Substitutions in a minibinder against a SAM-dependent methyltransferase

The target was a SAM-dependent methyltransferase from Pseudomonadota.

Target sequence, possibly a single domain of the protein: MATDFEDACERHWQDAEILFRQERWANADHLYGFSAESGLKKLMLAFGMPFDTNKDMPSNTNDKKHIDTIWLRYETYRSGRCVTDYLLPSDNPFDDWRASQRYTHQQNFTQMTAEKHRNGAKQVQNILKQAKTDGAI

Starting sequence of the 73-residue minibinder: NKELLRLLKKAKKLIDKFKASGFEDRSLLKEGKAQKNKVWQLIDKLSSDEYQAAKKSMGGYVDEMEDEMNNLV

Modelled complex:
């Protein structure tokens, strides 16, 4: 099965929004992280991130990271292709997101936690929409 | 294959300790991430044919460990 970052980004965003409306903070929070990570990796591909299609993974270890790192890693590829377009804020809304949180008790997640990550994922959604309109893909 | 298996077994040991800590030991998380990076660096040096051969010869262990490293560290 081949990686599809655009589908993963949109799928996780849509499901996170359903869970958020149902006040399912823990799983909504987690899926916002996956959505944002996938969306930024789609943009990183468009901006020149090396990808090995036979191994189905980025070719550089520094790109094999989760959203807590990818938020800042993205700028490396964006700045190589763009002067001002597709900027993210330098403050990383996902610096407290971790993959292992999927195994922790849901009481550790609040509406405020999920909203912080939702706002970050929304910024990625907006950049993807603009990049698509511009043909940057 | 022998070096990849060695690195994966070391990653497994660190991840199992991290799980046992309830995912709270920040030192084990840091060590697990460092070991994950060593695994990726080795995989990056393999040709696609060598990588696929390693996955086949280890009966799915490479796939299991890639999933575990990505899901936990």
């Amino acid at each position: 099965m081949a990686t599809d970052f655009e589908d993963a980004c949109e799928r996780h965003w849509q499901d996170a929004e359903i869970l958020f409306r149902q006040e399912r903070w823990a799983n909504a929070d987690h899926l916002y992280g996956f959505s944002a990570e996938s969306g930024l990796k789609k943009l990183m591909l468009a901006f020149g991130m090396p990808f090995d299609t036979n191994k189905d993974m980025p070719s550089n270890t520094n790109d094999k990271k989760h959203i807590d790192t990818i938020w800042l890693r993205y700028e490396t590829y964006r700045s190589g292709r763009c002067v001002t377009d597709y900027l993210l804020p330098s403050d990383n809304p996902f610096d407290d997101w971790r993959a292992s949180q999927r195994y922790t008790h849901q009481q550790n997640f609040t509406q405020m936690t999920a909203e912080k990550h939702r706002n970050g994922a929304k910024q990625v959604q907006n950049i993807l929409k603009q990049a698509k309109t511009d043909g940057a893909i | 294959n022998k070096e990849l298996l060695r690195l994966l077994k070391k990653a497994k040991k660190l991840i199992d300790k991290f799980k046992a800590s309830g995912f709270e030991d920040r030192s084990l998380l840091k060590e697990g991430k460092a070991q994950k990076n060593k695994v990726w660096q080795l995989i990056d040096k393999l040709s696609s044919d060598e990588y696929q051969a390693a996955k086949k010869s280890m009966g799915g262990y490479v796939d299991e460990m890639e999933d575990e490293m990505n899901n936990l560290v």

Nothing was measured in a lab: every structure and outcome here is a computed prediction.

The first design made the substitution Leu72→Ile in helix 4 of the binder, where leucine rested against the target's Tyr103. It came out ahead in the prediction and became the incumbent, the best design so far and the basis for further substitutions. Isoleucine met the same tyrosine. It is similarly hydrophobic but branches closer to the backbone, a shape that may have fitted the ring better.

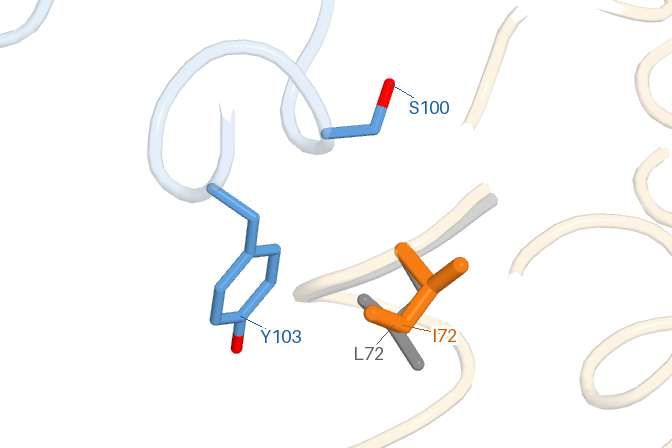
Leu72→Ile beside target Ser100 and Tyr103, with the old side chain in gray, the new one in orange and the target's residues in blue. Here and below, any dashes link polar atoms that lie close in one sampled model; the description keeps to bonds found in a majority of the models.

Trp40→Tyr changed a helix 2 residue that lay against the target's Met57, Thr61 and Lys64. The substitution was predicted to be helpful and was carried forward. Tyrosine kept the same partners, so the contacts alone did not explain the gain; perhaps the smaller ring sat more easily among them.

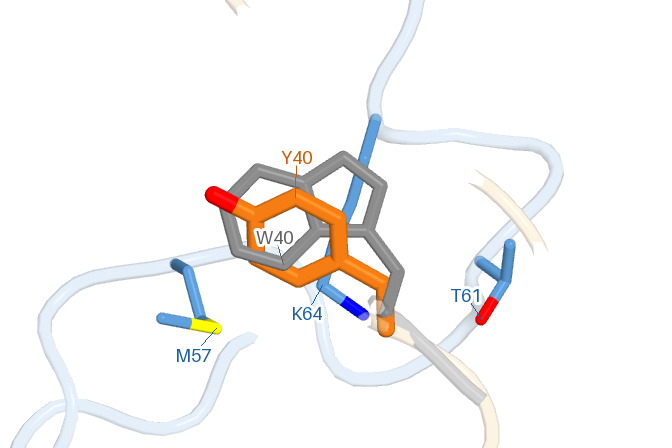
Trp40→Tyr with target Met57, Thr61 and Lys64.

Lys33→Arg + Asp44→Asn altered two charged residues of helix 2. Lys33 formed a salt bridge with target Asp68 and sat near the like-charged target Arg98. Asp44 hydrogen-bonded to the backbone and side chain of target Thr61 and formed a salt bridge with target Lys64. The pair was predicted to be strongly deleterious and was dropped. The binder could no longer be placed reliably on the target. Losing the charge that paired with Lys64 was a plausible cause, although neither substitution was tested alone.

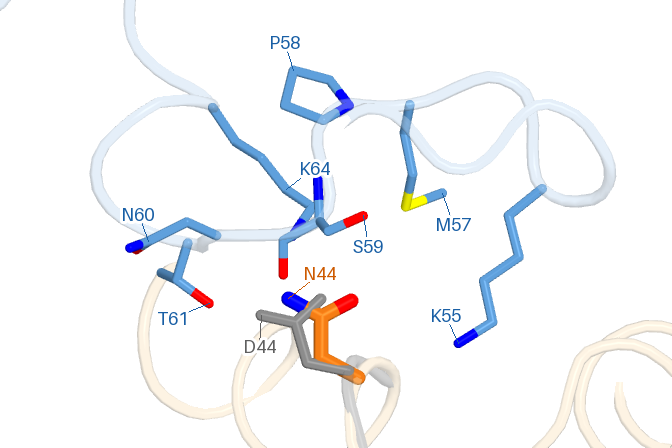
Asp44→Asn, laid onto the earlier design's pose, with target Lys55, Met57, Pro58, Ser59, Asn60, Thr61 and Lys64.

In helix 3, Tyr51→Trp replaced a ring that leaned on the target's Lys55 and Met57. This design fell far behind the incumbent in the prediction. Tryptophan still reached both residues, leaving the loss unexplained by contacts, though its larger ring may have fitted the site poorly.

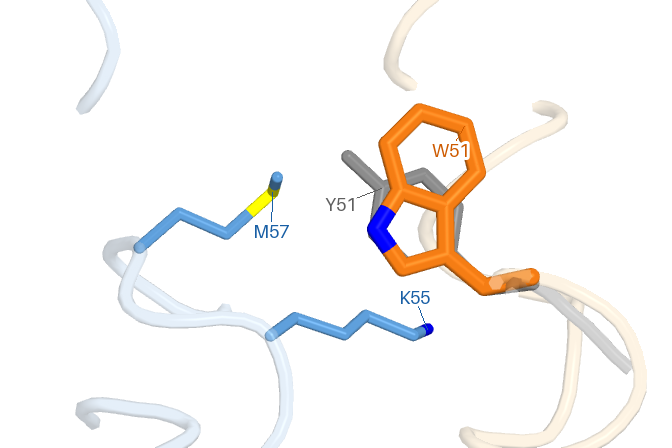
Tyr51→Trp with target Lys55 and Met57.

Leu29→Lys changed a helix 2 leucine that only grazed the target's Arg98. It was predicted to be very harmful, and the incumbent stayed. No dependable arrangement of the complex emerged. A positive charge so near the arginine was likely to be repelled.

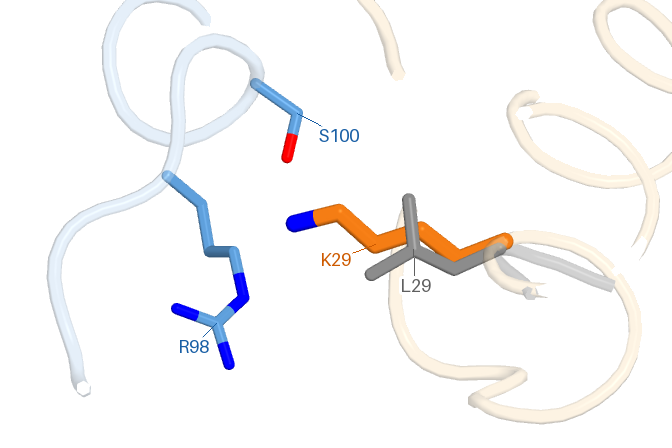
Leu29→Lys, laid onto the earlier design's pose, with target Arg98 and Ser100.

Lys33→Tyr put a neutral ring in place of the lysine that paired with target Asp68 and lay close to target Arg98. The prediction put this design behind the incumbent. Tyrosine made only faint contact with Asp68, which suggested that the salt bridge was worth more than any relief from the neighboring positive charge.

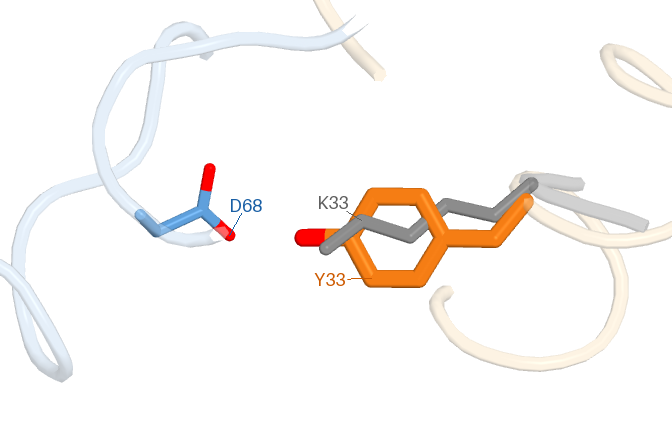
Lys33→Tyr with target Asp68.

Tyr51→Gln exchanged the ring lying against target Lys55 and Met57 for a flexible, polar side chain. The effect was predicted to be severely deleterious, so tyrosine remained. The binder's position became uncertain, possibly because glutamine lacked a broad, flat face for the methionine and the hydrocarbon part of the lysine to rest on.

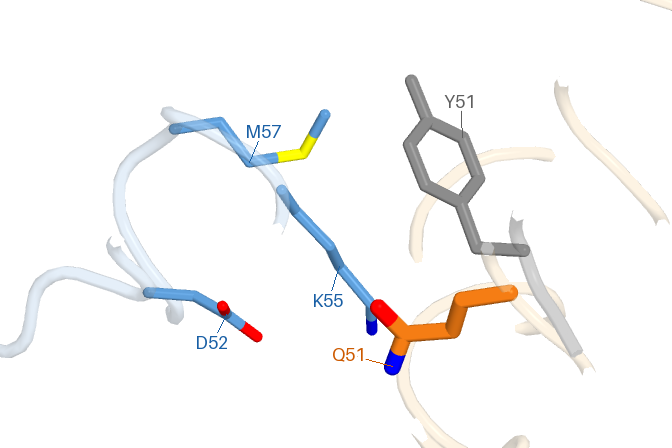
Tyr51→Gln, laid onto the earlier design's pose, with target Asp52, Lys55 and Met57.

Asn37→Asp changed a helix 2 residue in contact with target Thr61. Predicted to be beneficial, it joined Ile72 and Tyr40 in the incumbent. Aspartate preserved the threonine contact and added a salt bridge to target Lys65. Because asparagine and aspartate have nearly the same shape, the new charge was the likely source of the gain.

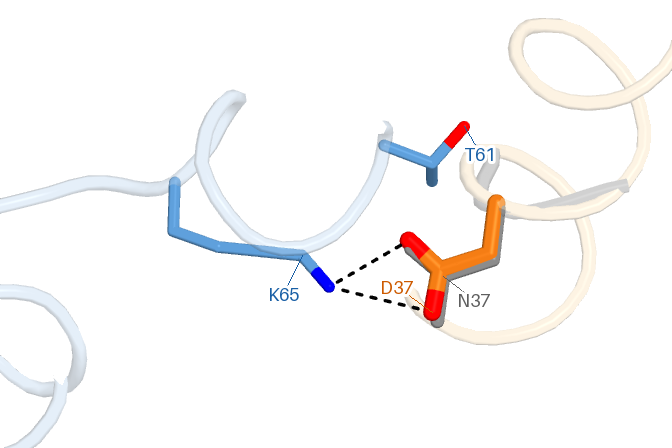
Asn37→Asp with target Thr61 and Lys65.

Asp37→Leu + Asn70→Ser replaced that aspartate, with its contacts to target Thr61 and Lys65, and a helix 4 asparagine whose backbone hydrogen-bonded to target His66. The design came out far behind in the prediction and was set aside. It gave no trustworthy model of the complex. Leucine could not keep the salt bridge, whereas serine could in principle keep a backbone bond, so position 37 was the likelier cause, but the effects were not separated.

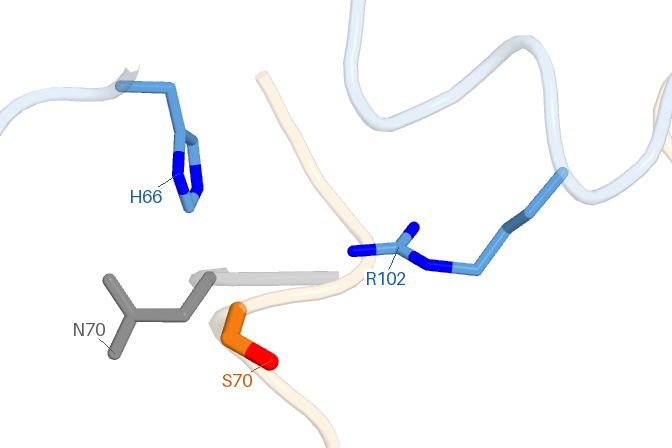
Asn70→Ser with target His66 and Arg102.

Leu46→Phe lay in the loop after helix 2, where the leucine's backbone hydrogen-bonded to target Lys55. The substitution was predicted to be highly harmful and was not kept. The binder's placement was too uncertain to show new contacts. A rigid, bulky ring may have disturbed the loop that presented this backbone to the target.

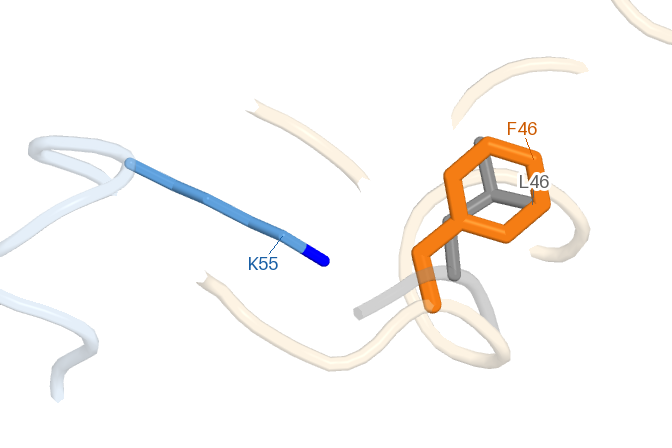
Leu46→Phe with target Lys55.

In helix 2, Gln41→Met changed a residue that touched target Thr61 and hydrogen-bonded to it through the binder's backbone. It was predicted to be neutral, and the incumbent retained glutamine. Methionine made the same contacts, suggesting that the side-chain amide contributed little.

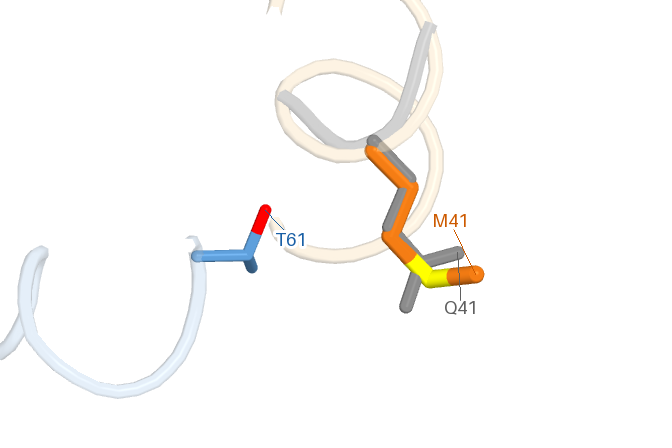
Gln41→Met with target Thr61.

Asn71→Tyr replaced a helix 4 asparagine that sat against target Arg102 and hydrogen-bonded to it. In the prediction, this design trailed the incumbent by a wide margin. No reliable binding arrangement was found. The much larger tyrosine probably could not reproduce the close polar contact and may have crowded the site.

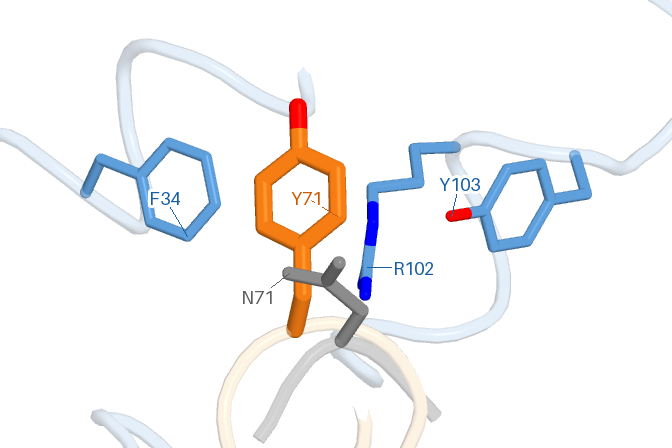
Asn71→Tyr with target Phe34, Arg102 and Tyr103.

Val73→Tyr changed the binder's C-terminal residue, which brushed target His66. The design came out about level in the prediction, so valine stayed. Tyrosine lightly touched target His66 and Ala99, and the binder's Asn71 gained contact with target Tyr103. The chain end apparently had room for a ring but little use for one.

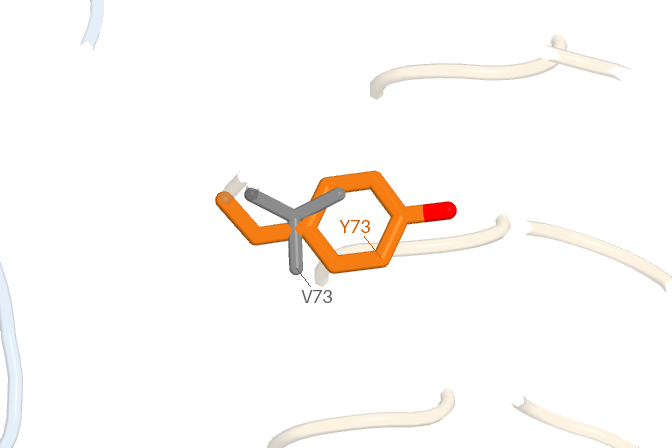
Val73→Tyr, with no target residue close enough to be drawn.

Ile72→Tyr replaced the isoleucine resting on target Tyr103. It was predicted to be deleterious and was discarded. The new ring still met Tyr103, while the binder's neighboring Asn71 shifted its packing from target Arg102 to Tyr103. The extra bulk may have nudged the end of helix 4 into a less favorable position.

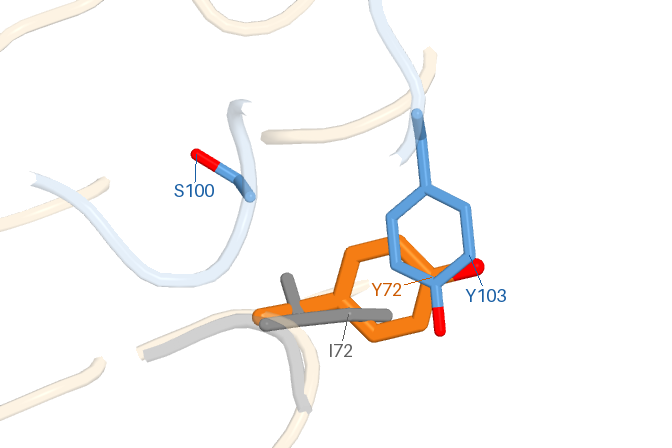
Ile72→Tyr with target Ser100 and Tyr103.

Tyr51→Leu placed an aliphatic side chain where the ring met target Lys55 and Met57. The incumbent stayed far ahead in the prediction. With leucine, the binder had no well-defined position on the target. Together with the tryptophan and glutamine designs, this suggested that the site needed tyrosine's particular shape, or perhaps its hydroxyl, beyond simple hydrophobicity.

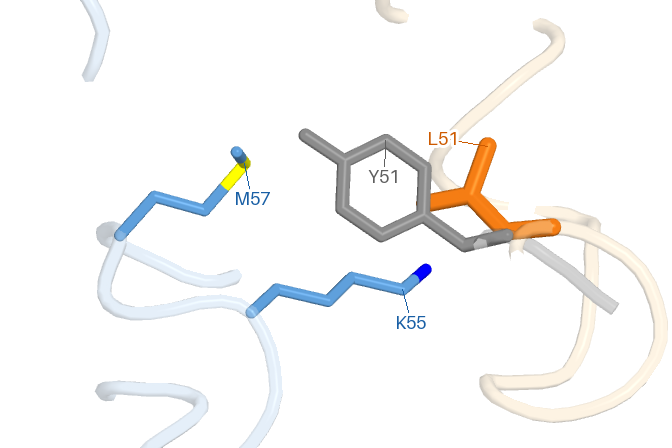
Tyr51→Leu with target Lys55 and Met57.

Gln41→Leu returned to the glutamine that lay against target Thr61 and bonded to it through the backbone. The substitution was predicted to be harmless but offered no clear gain, and it was not adopted. Leucine retained both interactions, as methionine had, so neither seemed to depend much on the side chain's identity.

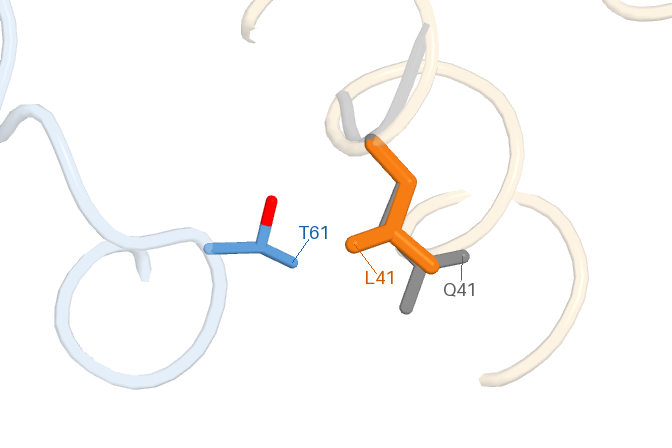
Gln41→Leu with target Thr61.

Leu29→Glu + Leu46→Met changed the helix 2 leucine that skimmed target Arg98 and the loop leucine whose backbone bonded to target Lys55. The pair was predicted to be beneficial, and this design became the incumbent. Glu29 formed a salt bridge with Arg98, while Met46 kept the backbone bond. The charge pair was a plausible explanation, consistent with the loss seen for lysine at position 29, and flexible methionine may have fitted the loop where phenylalanine did not. Neither was tested alone, however, so the gain could be credited only to the pair.

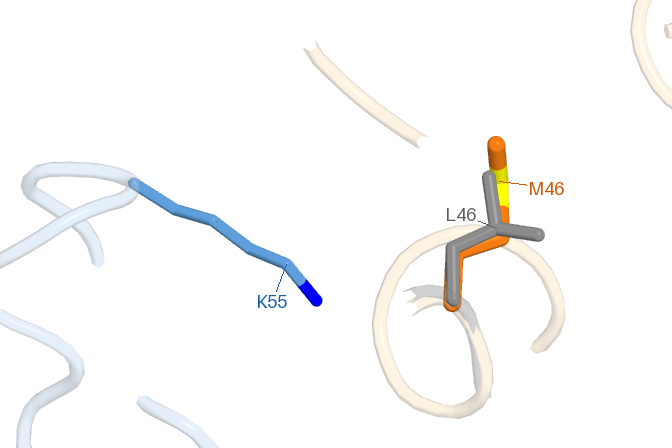
Leu46→Met with target Lys55.

Ser47→Pro changed a loop serine in marginal contact with target Lys55. Its effect was predicted to be neutral, leaving the incumbent in place. Proline touched Lys55 just as lightly, while the binder's Ser48 came to rest on that lysine and its Gln52 hydrogen-bonded to the backbone of target Asn54. Why these added contacts brought no gain was unclear.

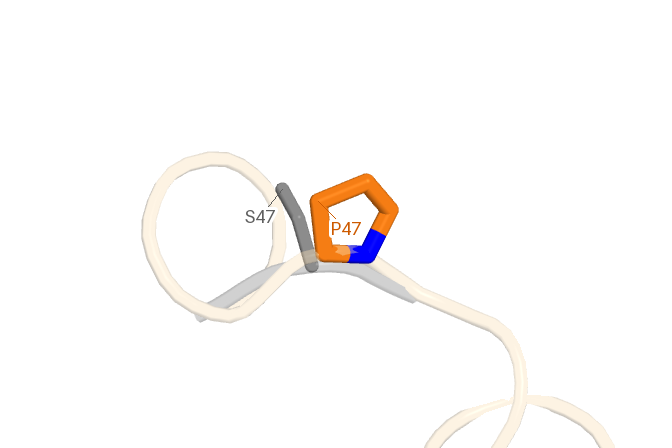
Ser47→Pro, with no target residue near enough to be drawn.

The best design overall carried Leu29→Glu + Asn37→Asp + Trp40→Tyr + Leu46→Met + Leu72→Ile. It came out far ahead of the starting design in the prediction, and its interface was modelled with confidence.

Final sequence: NKELLRLLKKAKKLIDKFKASGFEDRSLEKEGKAQKDKVYQLIDKMSSDEYQAAKKSMGGYVDEMEDEMNNIV

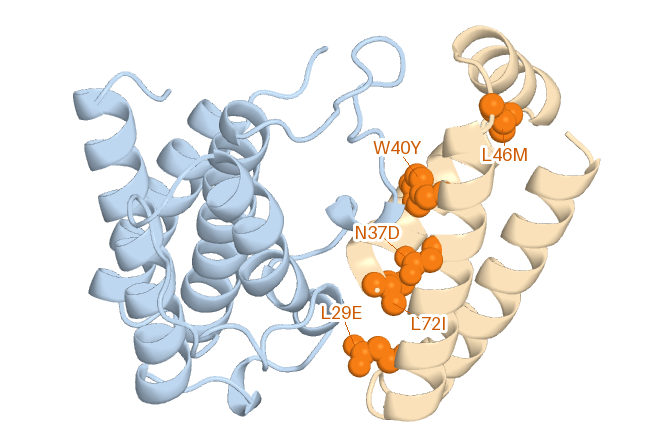
The whole final complex, with the target in pale blue, the binder in pale orange and the side chains that differ from the start as orange spheres.

The predictions favored a binder whose helix 2 complemented the charges of a largely basic target surface. Binder Glu29, Asp37 and Asp44 paired with target Arg98, Lys65 and Lys64, respectively, and binder Lys33 paired with target Asp68. Single substitutions supported the charges at 33 and 37, while the acids at 29 and 44 were added or removed only alongside another substitution. For packing, the predictions preferred tyrosine to tryptophan at binder position 40, tyrosine to every alternative tried at 51, and isoleucine at 72 against target Tyr103. The binder's Phe18 and Phe23, never varied, covered target Ser100, and its small, polar Asn71 engaged target Arg102. Backbone hydrogen bonds linked binder positions 43 and 46 to target Lys55, and position 70 to target His66.

Binder positions 41, 47 and 73 tolerated the substitutions tried without benefiting from them. The predictions disfavored a positive charge at 29, designs that gave up a salt bridge, replacement of Tyr51, and aromatic bulk at 46, 71 or 72.